The target is a ribonuclease HI family protein from Archaea.

Target sequence: MNTDDIYVYTDGASRGNPGDSASAYCIVRNDTILYEEASYIGVSTNNVAEYTAVILGLEKAKDFTRGPVVVVSDSQLVIFQLRGTWKVKTPHLRPLHEKVRSQATHFSSVTFTHVRRTDPLITHVDALANKKLDDEAEF

Starting minibinder sequence: SLDEIEGFYFLRLVRDQNRVRERVKRQFEEALARRGITDPGEVARLRAKYKAKLARKKDRLKASNQREMEAAIRAYEAAQ

Computed backbone of the complex, before any changes:
Amino acid sequence: MNTDDIYVYTDGASRGNPGDSASAYCIVRNDTILYEEASYIGVSTNNVAEYTAVILGLEKAKDFTRGPVVVVSDSQLVIFQLRGTWKVKTPHLRPLHEKVRSQATHFSSVTFTHVRRTDPLITHVDALANKKLDDEAEF
Amino acid sequence: SLDEIEGFYFLRLVRDQNRVRERVKRQFEEALARRGITDPGEVARLRAKYKAKLARKKDRLKASNQREMEAAIRAYEAAQ
């Protein structure tokens, strides 16, 4: 595996379905986090938050590379839909799916990789998303 | 496509609302510091004032974003 590749670890969190939702990502190269961000996305669903995390992460990844990118998520639905293995039947997810496909054309390749939720960087971005939701509730 | 238009405006709203939220939070923190407010009750009252300001700004952004998206959809459909 080429450690110079940019990895985008993503996670979405929702406090209800629908409920307050946040998306987080971190940009990683050579096992080093180059950038991380969490965003409140409004009252939404977990799947919308998961897709939005990919969108925001890929947008930021443009600052780091035009080469290969690996997107990492613990969401089977999002990863398999982006791989083309599963159909996107839910109408409100289609615009988000299309946005990711459009963003992918900026890079020489984009690989969508599913990992278990116990992955250390997935756990890290999950914490970022939940901290954003905690901050939104306290402010 | 319609999906591209909807995706663009969704992402823009997310970005704009986050930018405004961070700005309003910073303004709140600066106001606390500038006025020397440390009493928990006064802090809570000031926070409520800034949260109301943020809510109004978020509503305006959402409304404007929706109108612009609808206009873009109409233009796209007219060109088909």
């Amino acid at each position: 595996m080429n450690t110079d590749d940019i990895y985008v670890y993503t996670d979405g969190a929702s406090r209800g379905n629908p409920g307050d939702s946040a998306s987080a990502y971190c940009i990683v190269r050579n096992d080093t986090i180059l950038y991380e961000e969490a965003s409140y996305i409004g009252v939404s669903t977990n799947n919308v938050a998961e897709y939005t995390a990919v969108i925001l992460g890929l947008e930021k990844a443009k600052d780091f590379t035009r080469g290969p990118v690996v997107v990492v998520s613990d969401s089977q639905l999002v990863i398999f839909q982006l791989r083309g293995t599963w159909k996107v039947k839910t109408p409100h997810l289609r615009p988000l799916h299309e946005k990711v496909r459009s963003q992918a054309t900026h890079f020489s390749s984009v690989t969508f990789t599913h990992v278990r939720r116990t992955d250390p960087l997935i756990t890290h971005v999950d914490a970022l998303a939940n901290k954003k939701l905690d901050d939104e509730a306290e402010f | 496509s319609l999906d591209e238009i909807e995706g663009f405006y969704f992402l823009r709203l997310v970005r704009d609302q986050n930018r405004v939220r961070e700005r309003v939070k910073r303004q709140f923190e600066e106001a606390l510091a500038r006025r020397g407010i440390t009493d928990p009750g006064e802090v809570a009252r000031l926070r409520a004032k800034y949260k109301a300001k943020l809510a109004r700004k978020k509503d305006r952004l959402k409304a404007s974003n929706q109108r612009e998206m609808e206009a873009a959809i109409r233009a796209y459909e007219a060109a088909q």

All structures and binding effects described here were computed rather than measured, so they may be mistaken.

## Candidate 1: L11H and K58L

The pair L11H and K58L ranked lower than the starting design, which remained the parent. Binder Leu11 had rested against target Ile55 and Leu56, while binder Lys58 formed a salt bridge with target Glu136. The candidate could not be placed reliably on the target. Either a polar ring at a hydrophobic contact or the missing charge could have been responsible.

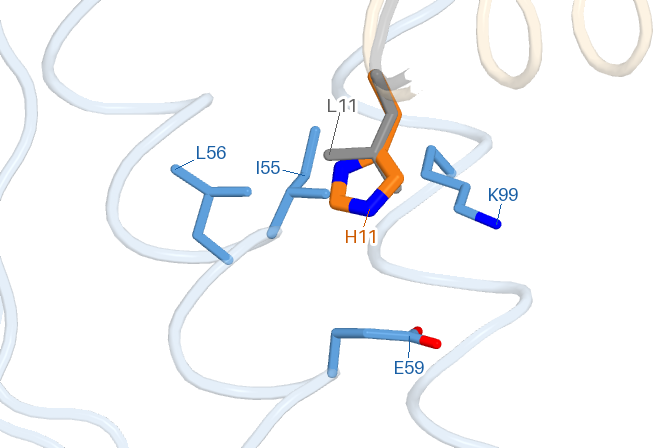
L11H overlaid on the parent's pose near target Ile55, Leu56, Glu59 and Lys99, with the old side chain gray, the new one orange and target residues blue. Each close-up shows one of several predicted models, with close polar atoms joined by dashes; a bond that most other predictions lack is treated as absent in the text.

## Candidate 2: E4D and R15F

Together, E4D and R15F were computed to be unfavorable. Aspartate preserved the negative charge that had sat near target Glu98, and phenylalanine could not reproduce the salt bridge from binder Arg15 to target Glu59. That loss may have mattered, but no dependable complex emerged and neither mutation was isolated.

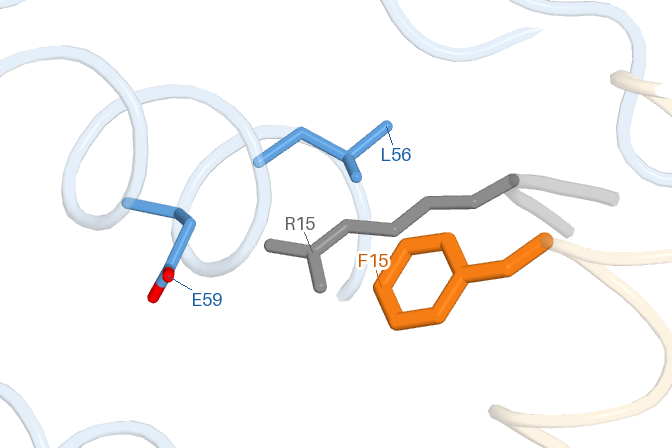
R15F beside target Leu56 and Glu59.

## Candidate 3: E6D

The predicted effect of E6D was negative. Binder Glu6 had lain against target Pro95. Aspartate is shorter and less suited to a helix, a plausible but tentative explanation, since the candidate's placement was uncertain.

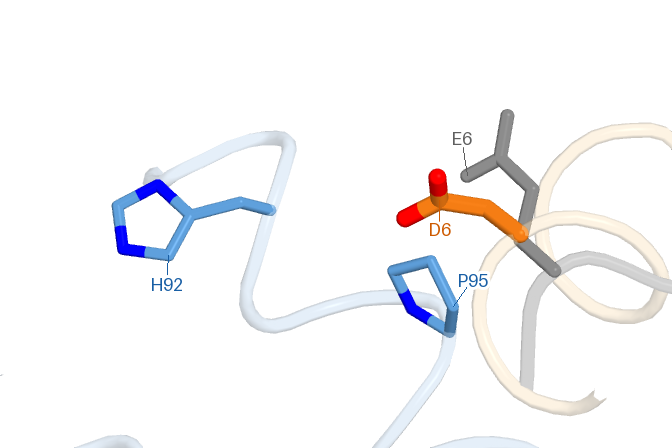
E6D with target His92 and Pro95.

## Candidate 4: G7A

G7A was strongly favored by the calculation and was carried forward. Gly7, in the binder's first helix, had only grazed target Pro95, whereas alanine packed against its ring. The added methyl group probably filled a small gap and steadied the helix. Binder Glu4 also ceased to sit near the like-charged target Glu98.

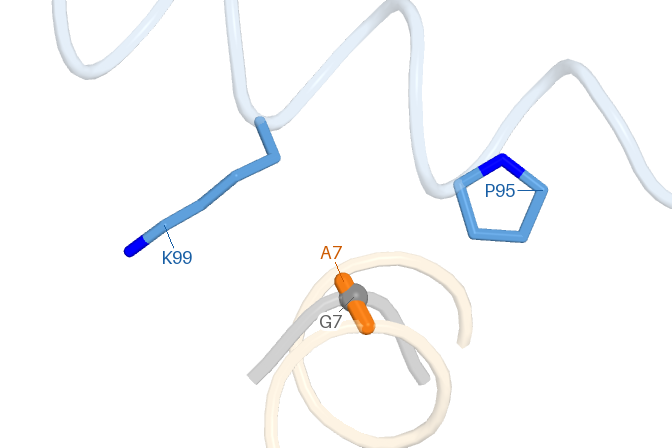
G7A near target Pro95 and Lys99.

## Candidate 5: E4Q

E4Q left the ranking essentially unchanged and was not kept. Neither side chain made a lasting contact with the target, so in this parent there was apparently little repulsion for a neutral amide to relieve.

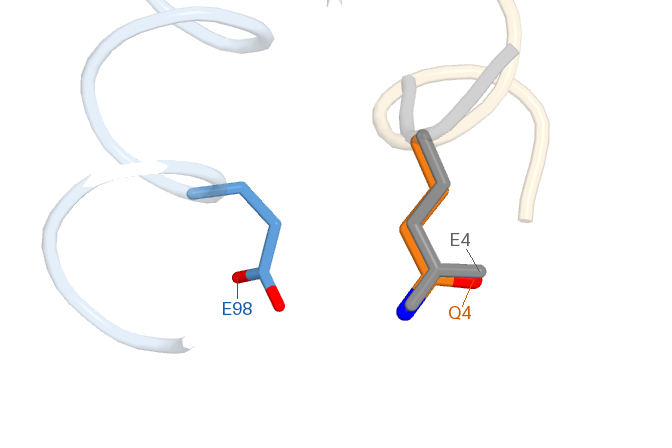
E4Q with target Glu98.

## Candidate 6: A7E

A7E was expected to reduce affinity greatly. The binder adopted another pose, in which Glu7 lay against target Pro91 and His92 and hydrogen-bonded to the latter, including its backbone. A long, charged side chain probably could not fit where alanine had met target Pro95, and the new bonds did not compensate.

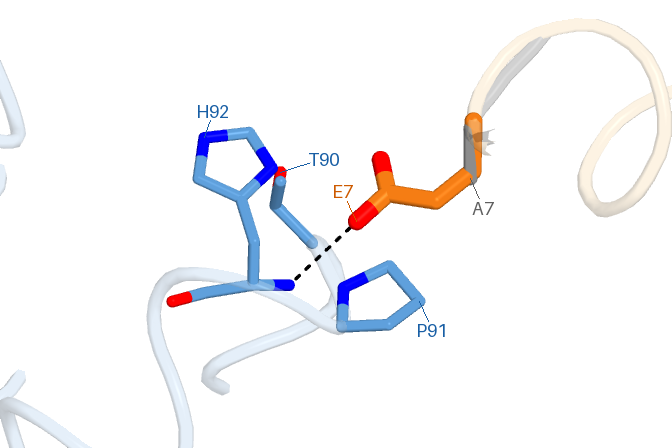
A7E near target Thr90, Pro91 and His92, with the parent overlaid on the new pose.

## Candidate 7: L11F

With L11F, the design ranked far lower. The parent's Leu11 touched target Ile55 and Lys99; phenylalanine kept Ile55 but exchanged Lys99 for Thr52 and Leu96. Both side chains are hydrophobic, which suggests that shape mattered here and a rigid ring fitted less well than branched leucine.

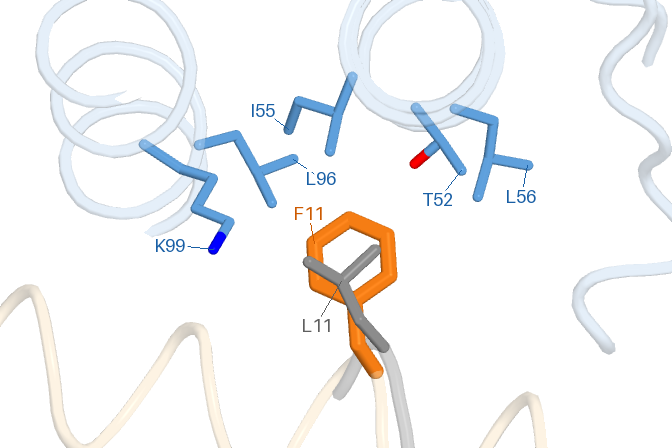
L11F among target Thr52, Ile55, Leu56, Leu96 and Lys99.

## Candidate 8: F28W and R47F

F28W with R47F was computed to be roughly neutral, so the parent stood. Binder Trp28 met target Phe139 as phenylalanine had. In the binder's second helix, Phe47 settled against target Glu138 and Phe139, which arginine had only brushed, and binder Lys51 gained a hydrogen bond to the backbone of target Ala137. These added contacts brought no evident benefit.

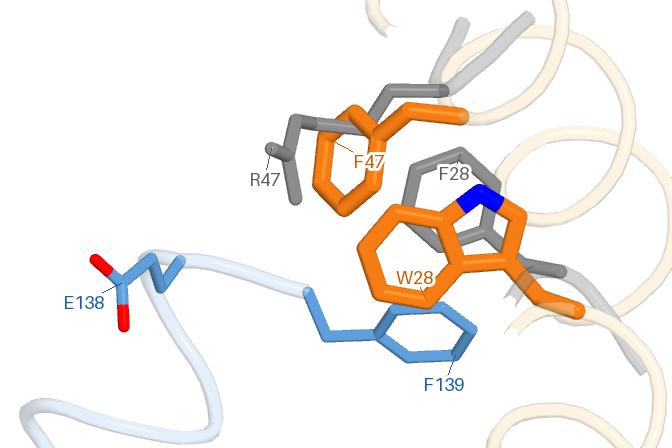
R47F and F28W beside target Glu138 and Phe139.

## Candidate 9: D3Q

The calculation was indifferent to D3Q, which was set aside. Glutamine touched target Arg94, Pro95 and Glu98 just as aspartate had, suggesting that this position did not need a negative charge.

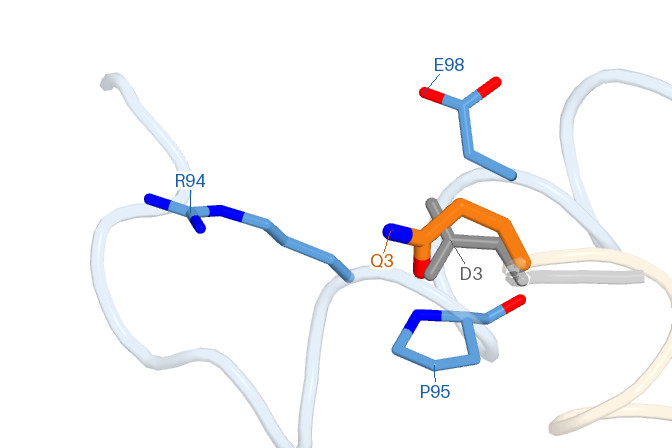
D3Q with target Arg94, Pro95 and Glu98.

## Candidate 10: D3N and R21Y

Combining D3N and R21Y had a positive predicted effect, and both entered the parent. Binder Asn3 touched target Pro95 and Glu98 but no longer Arg94. Binder Tyr21 gave up arginine's salt bridge to target Glu136, yet still packed there, kept the hydrogen bond to the backbone of target Asp135, and reached target Phe139. Aromatic packing may have outweighed the lost charge pair, though the two mutations were not separated.

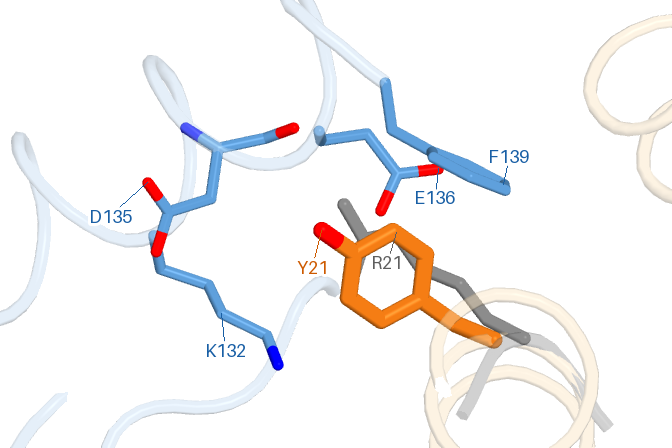
R21Y among target Lys132, Asp135, Glu136 and Phe139.

## Candidate 11: Q17L

Q17L ranked higher and became the parent. Binder Gln17 had skimmed target Tyr40, Ile41 and Gly42, whereas leucine rested on Tyr40. Binder Phe10 also gained contact with target Ile41. A nonpolar side chain probably suited the tyrosine better than an amide, which prefers water or hydrogen-bonding partners.

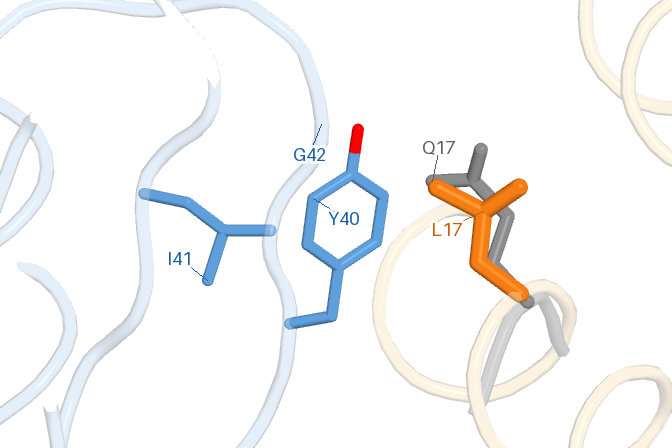
Q17L beside target Tyr40, Ile41 and Gly42.

## Candidate 12: F10I and Y21K

The calculation strongly disfavored F10I with Y21K. Binder Phe10 had nestled among target Ile41, Val48, Thr52 and Leu96. In the altered pose, Ile10 met target Pro18 instead, while binder Lys21 formed a salt bridge with target Asp20 and a hydrogen bond with target Tyr40. Removing both rings likely stripped the original pose of its anchors.

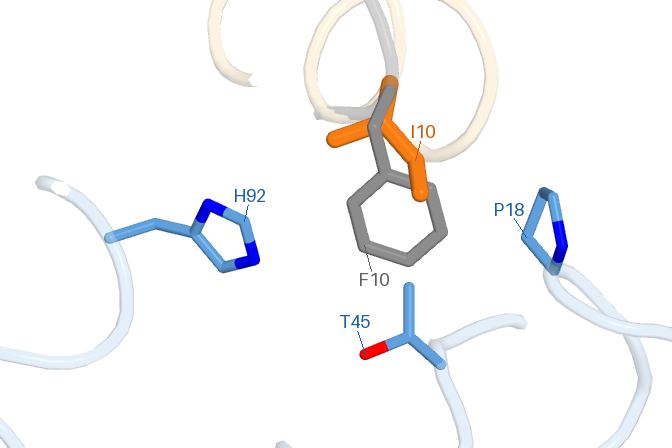
F10I with target Pro18, Thr45 and His92, the parent overlaid on the new pose.

## Candidate 13: N3D and L17Q

N3D and L17Q, both returns to starting residues, were computed to be very unfavorable. Binder Asp3 lacked the hydrogen bond that Asn3 made to target Glu98 in this parent; an amide can donate such a bond, while a carboxylate cannot. Binder Gln17 made only glancing contact with target Tyr40 and Ile41, and binder Phe10 lost Ile41. This agreed with candidate 11, although the share due to position 3 remained unknown.

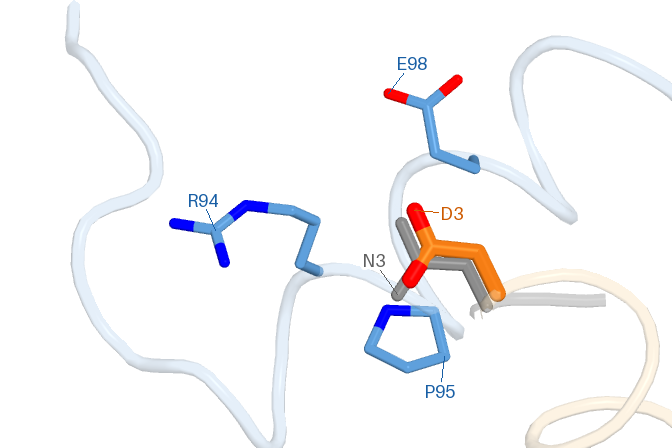
N3D near target Arg94, Pro95 and Glu98.

## Candidate 14: K25Y and K58R

K25Y and K58R were together expected to enhance affinity, and both were retained. Binder Arg58 preserved the salt bridge to target Glu136 and added packing against target Tyr40, for which its flat guanidinium group is well suited. Binder Tyr25 touched target Phe139 as lysine had, while binder Phe28 lost that contact. Either mutation could have supplied the gain.

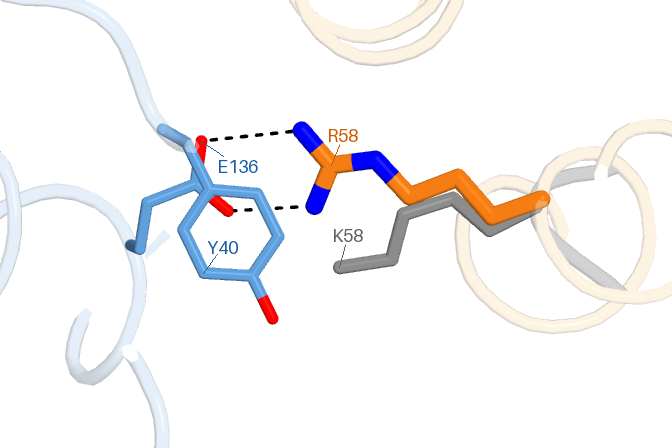
K58R with target Tyr40 and Glu136.

## Candidate 15: F10Y and L11K

For F10Y with L11K, the predicted effect was strongly negative, and no trustworthy pose was found. The parent's Phe10 and Leu11 covered a largely nonpolar target surface that included Val48, Ile55 and Leu96. Burying a hydroxyl or a charge there would probably be costly, and target Lys99 might also repel the lysine.

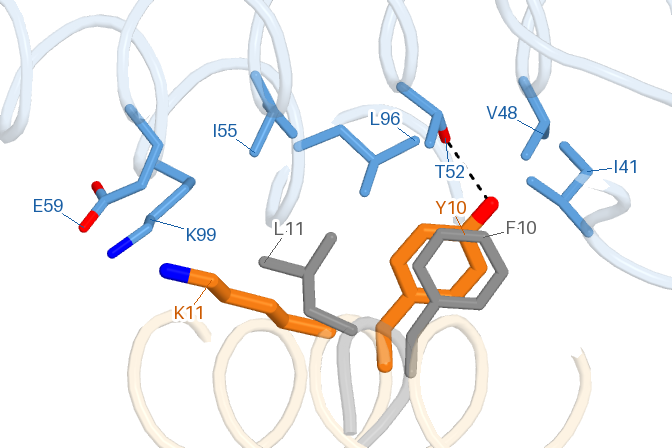
F10Y and L11K with target Ile41, Val48, Thr52, Ile55, Glu59, Leu96 and Lys99.

## Candidate 16: R47W

R47W ranked far below the parent. Tryptophan still touched target Phe139 but lacked arginine's hydrogen bond to its backbone. Binder Tyr21 and Tyr25 both lost Phe139, and Tyr21 also lost its bond to target Asp135. Since phenylalanine had been tolerated here in candidate 8, before those tyrosines were present, the bulky indole may have disrupted their arrangement.

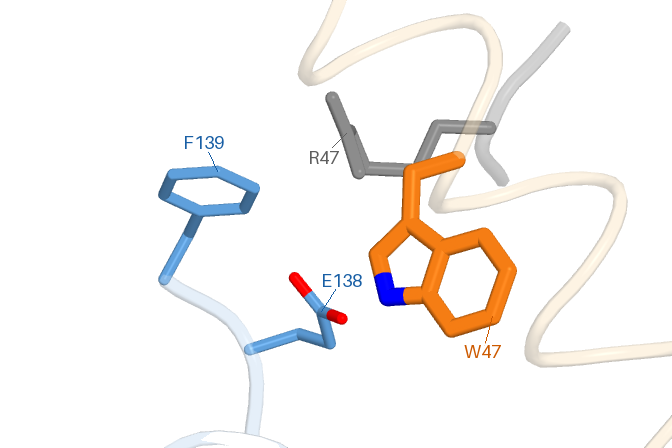
R47W beside target Glu138 and Phe139.

## Candidate 17: R58L

R58L was disfavored by the calculation. Short and uncharged, leucine kept neither the salt bridge to target Glu136 nor the contact with target Tyr40, which likely explains the decline. Binder Phe28 regained target Phe139, but binder Arg47 lost its hydrogen bond to that residue's backbone.

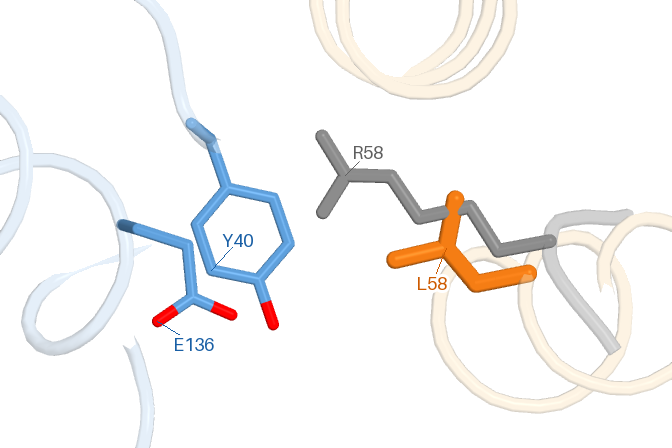
R58L near target Tyr40 and Glu136.

## Candidate 18: Y21H

Y21H ranked about level with the parent and was not adopted. Histidine stayed against target Glu136 and Phe139 without bonding to the backbone of target Asp135, and binder Phe28 regained Phe139. Ring packing may therefore have mattered more than that hydrogen bond.

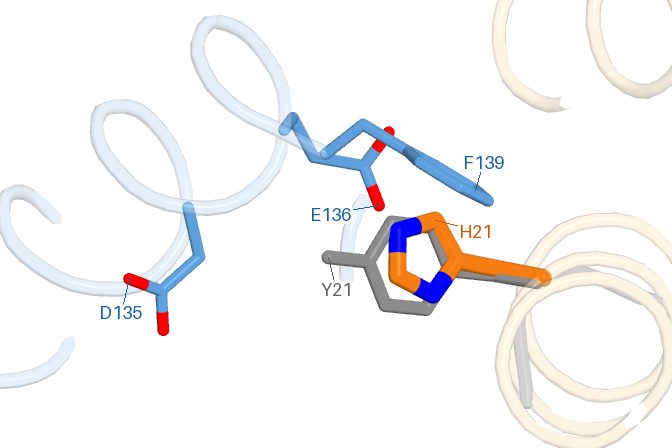
Y21H with target Asp135, Glu136 and Phe139.

## The final design and the target's preferences

Candidate 14 was the best overall. It carried D3N, G7A, Q17L, R21Y, K25Y and K58R, ranked far higher than the start, and had a confidently predicted interface.

Final sequence: SLNEIEAFYFLRLVRDLNRVYERVYRQFEEALARRGITDPGEVARLRAKYKAKLARKRDRLKASNQREMEAAIRAYEAAQ

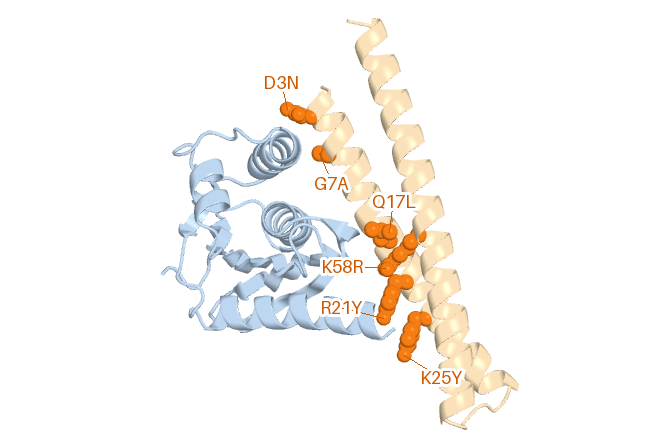
The final complex, with the target pale blue, the binder pale orange and side chains that differ from the start as orange spheres.

Along the binder's first helix, the predictions favored a closely fitted nonpolar face: small Ala7 against target Pro95, Phe10 among target Ile41, Val48, Thr52 and Leu96, Leu11 on target Ile55, and Leu17 on target Tyr40. Ala7, Leu11 and Leu17 had the clearest support, because single mutations tested them. At the edge, binder Asn3 offered an amide to target Glu98.

Near the target's C terminus, the favored design surrounded Phe139 with rings at binder positions 21 and 25 and with binder Arg47. A long, positive side chain at binder position 58 paired with target Glu136.

The predictions argued against glycine or glutamate at binder position 7, aspartate at 6, phenylalanine at 11, tryptophan at 47 and leucine at 58. Paired mutations also cautioned against making positions 10 and 11 more polar, or removing the rings at 10 and 21 together.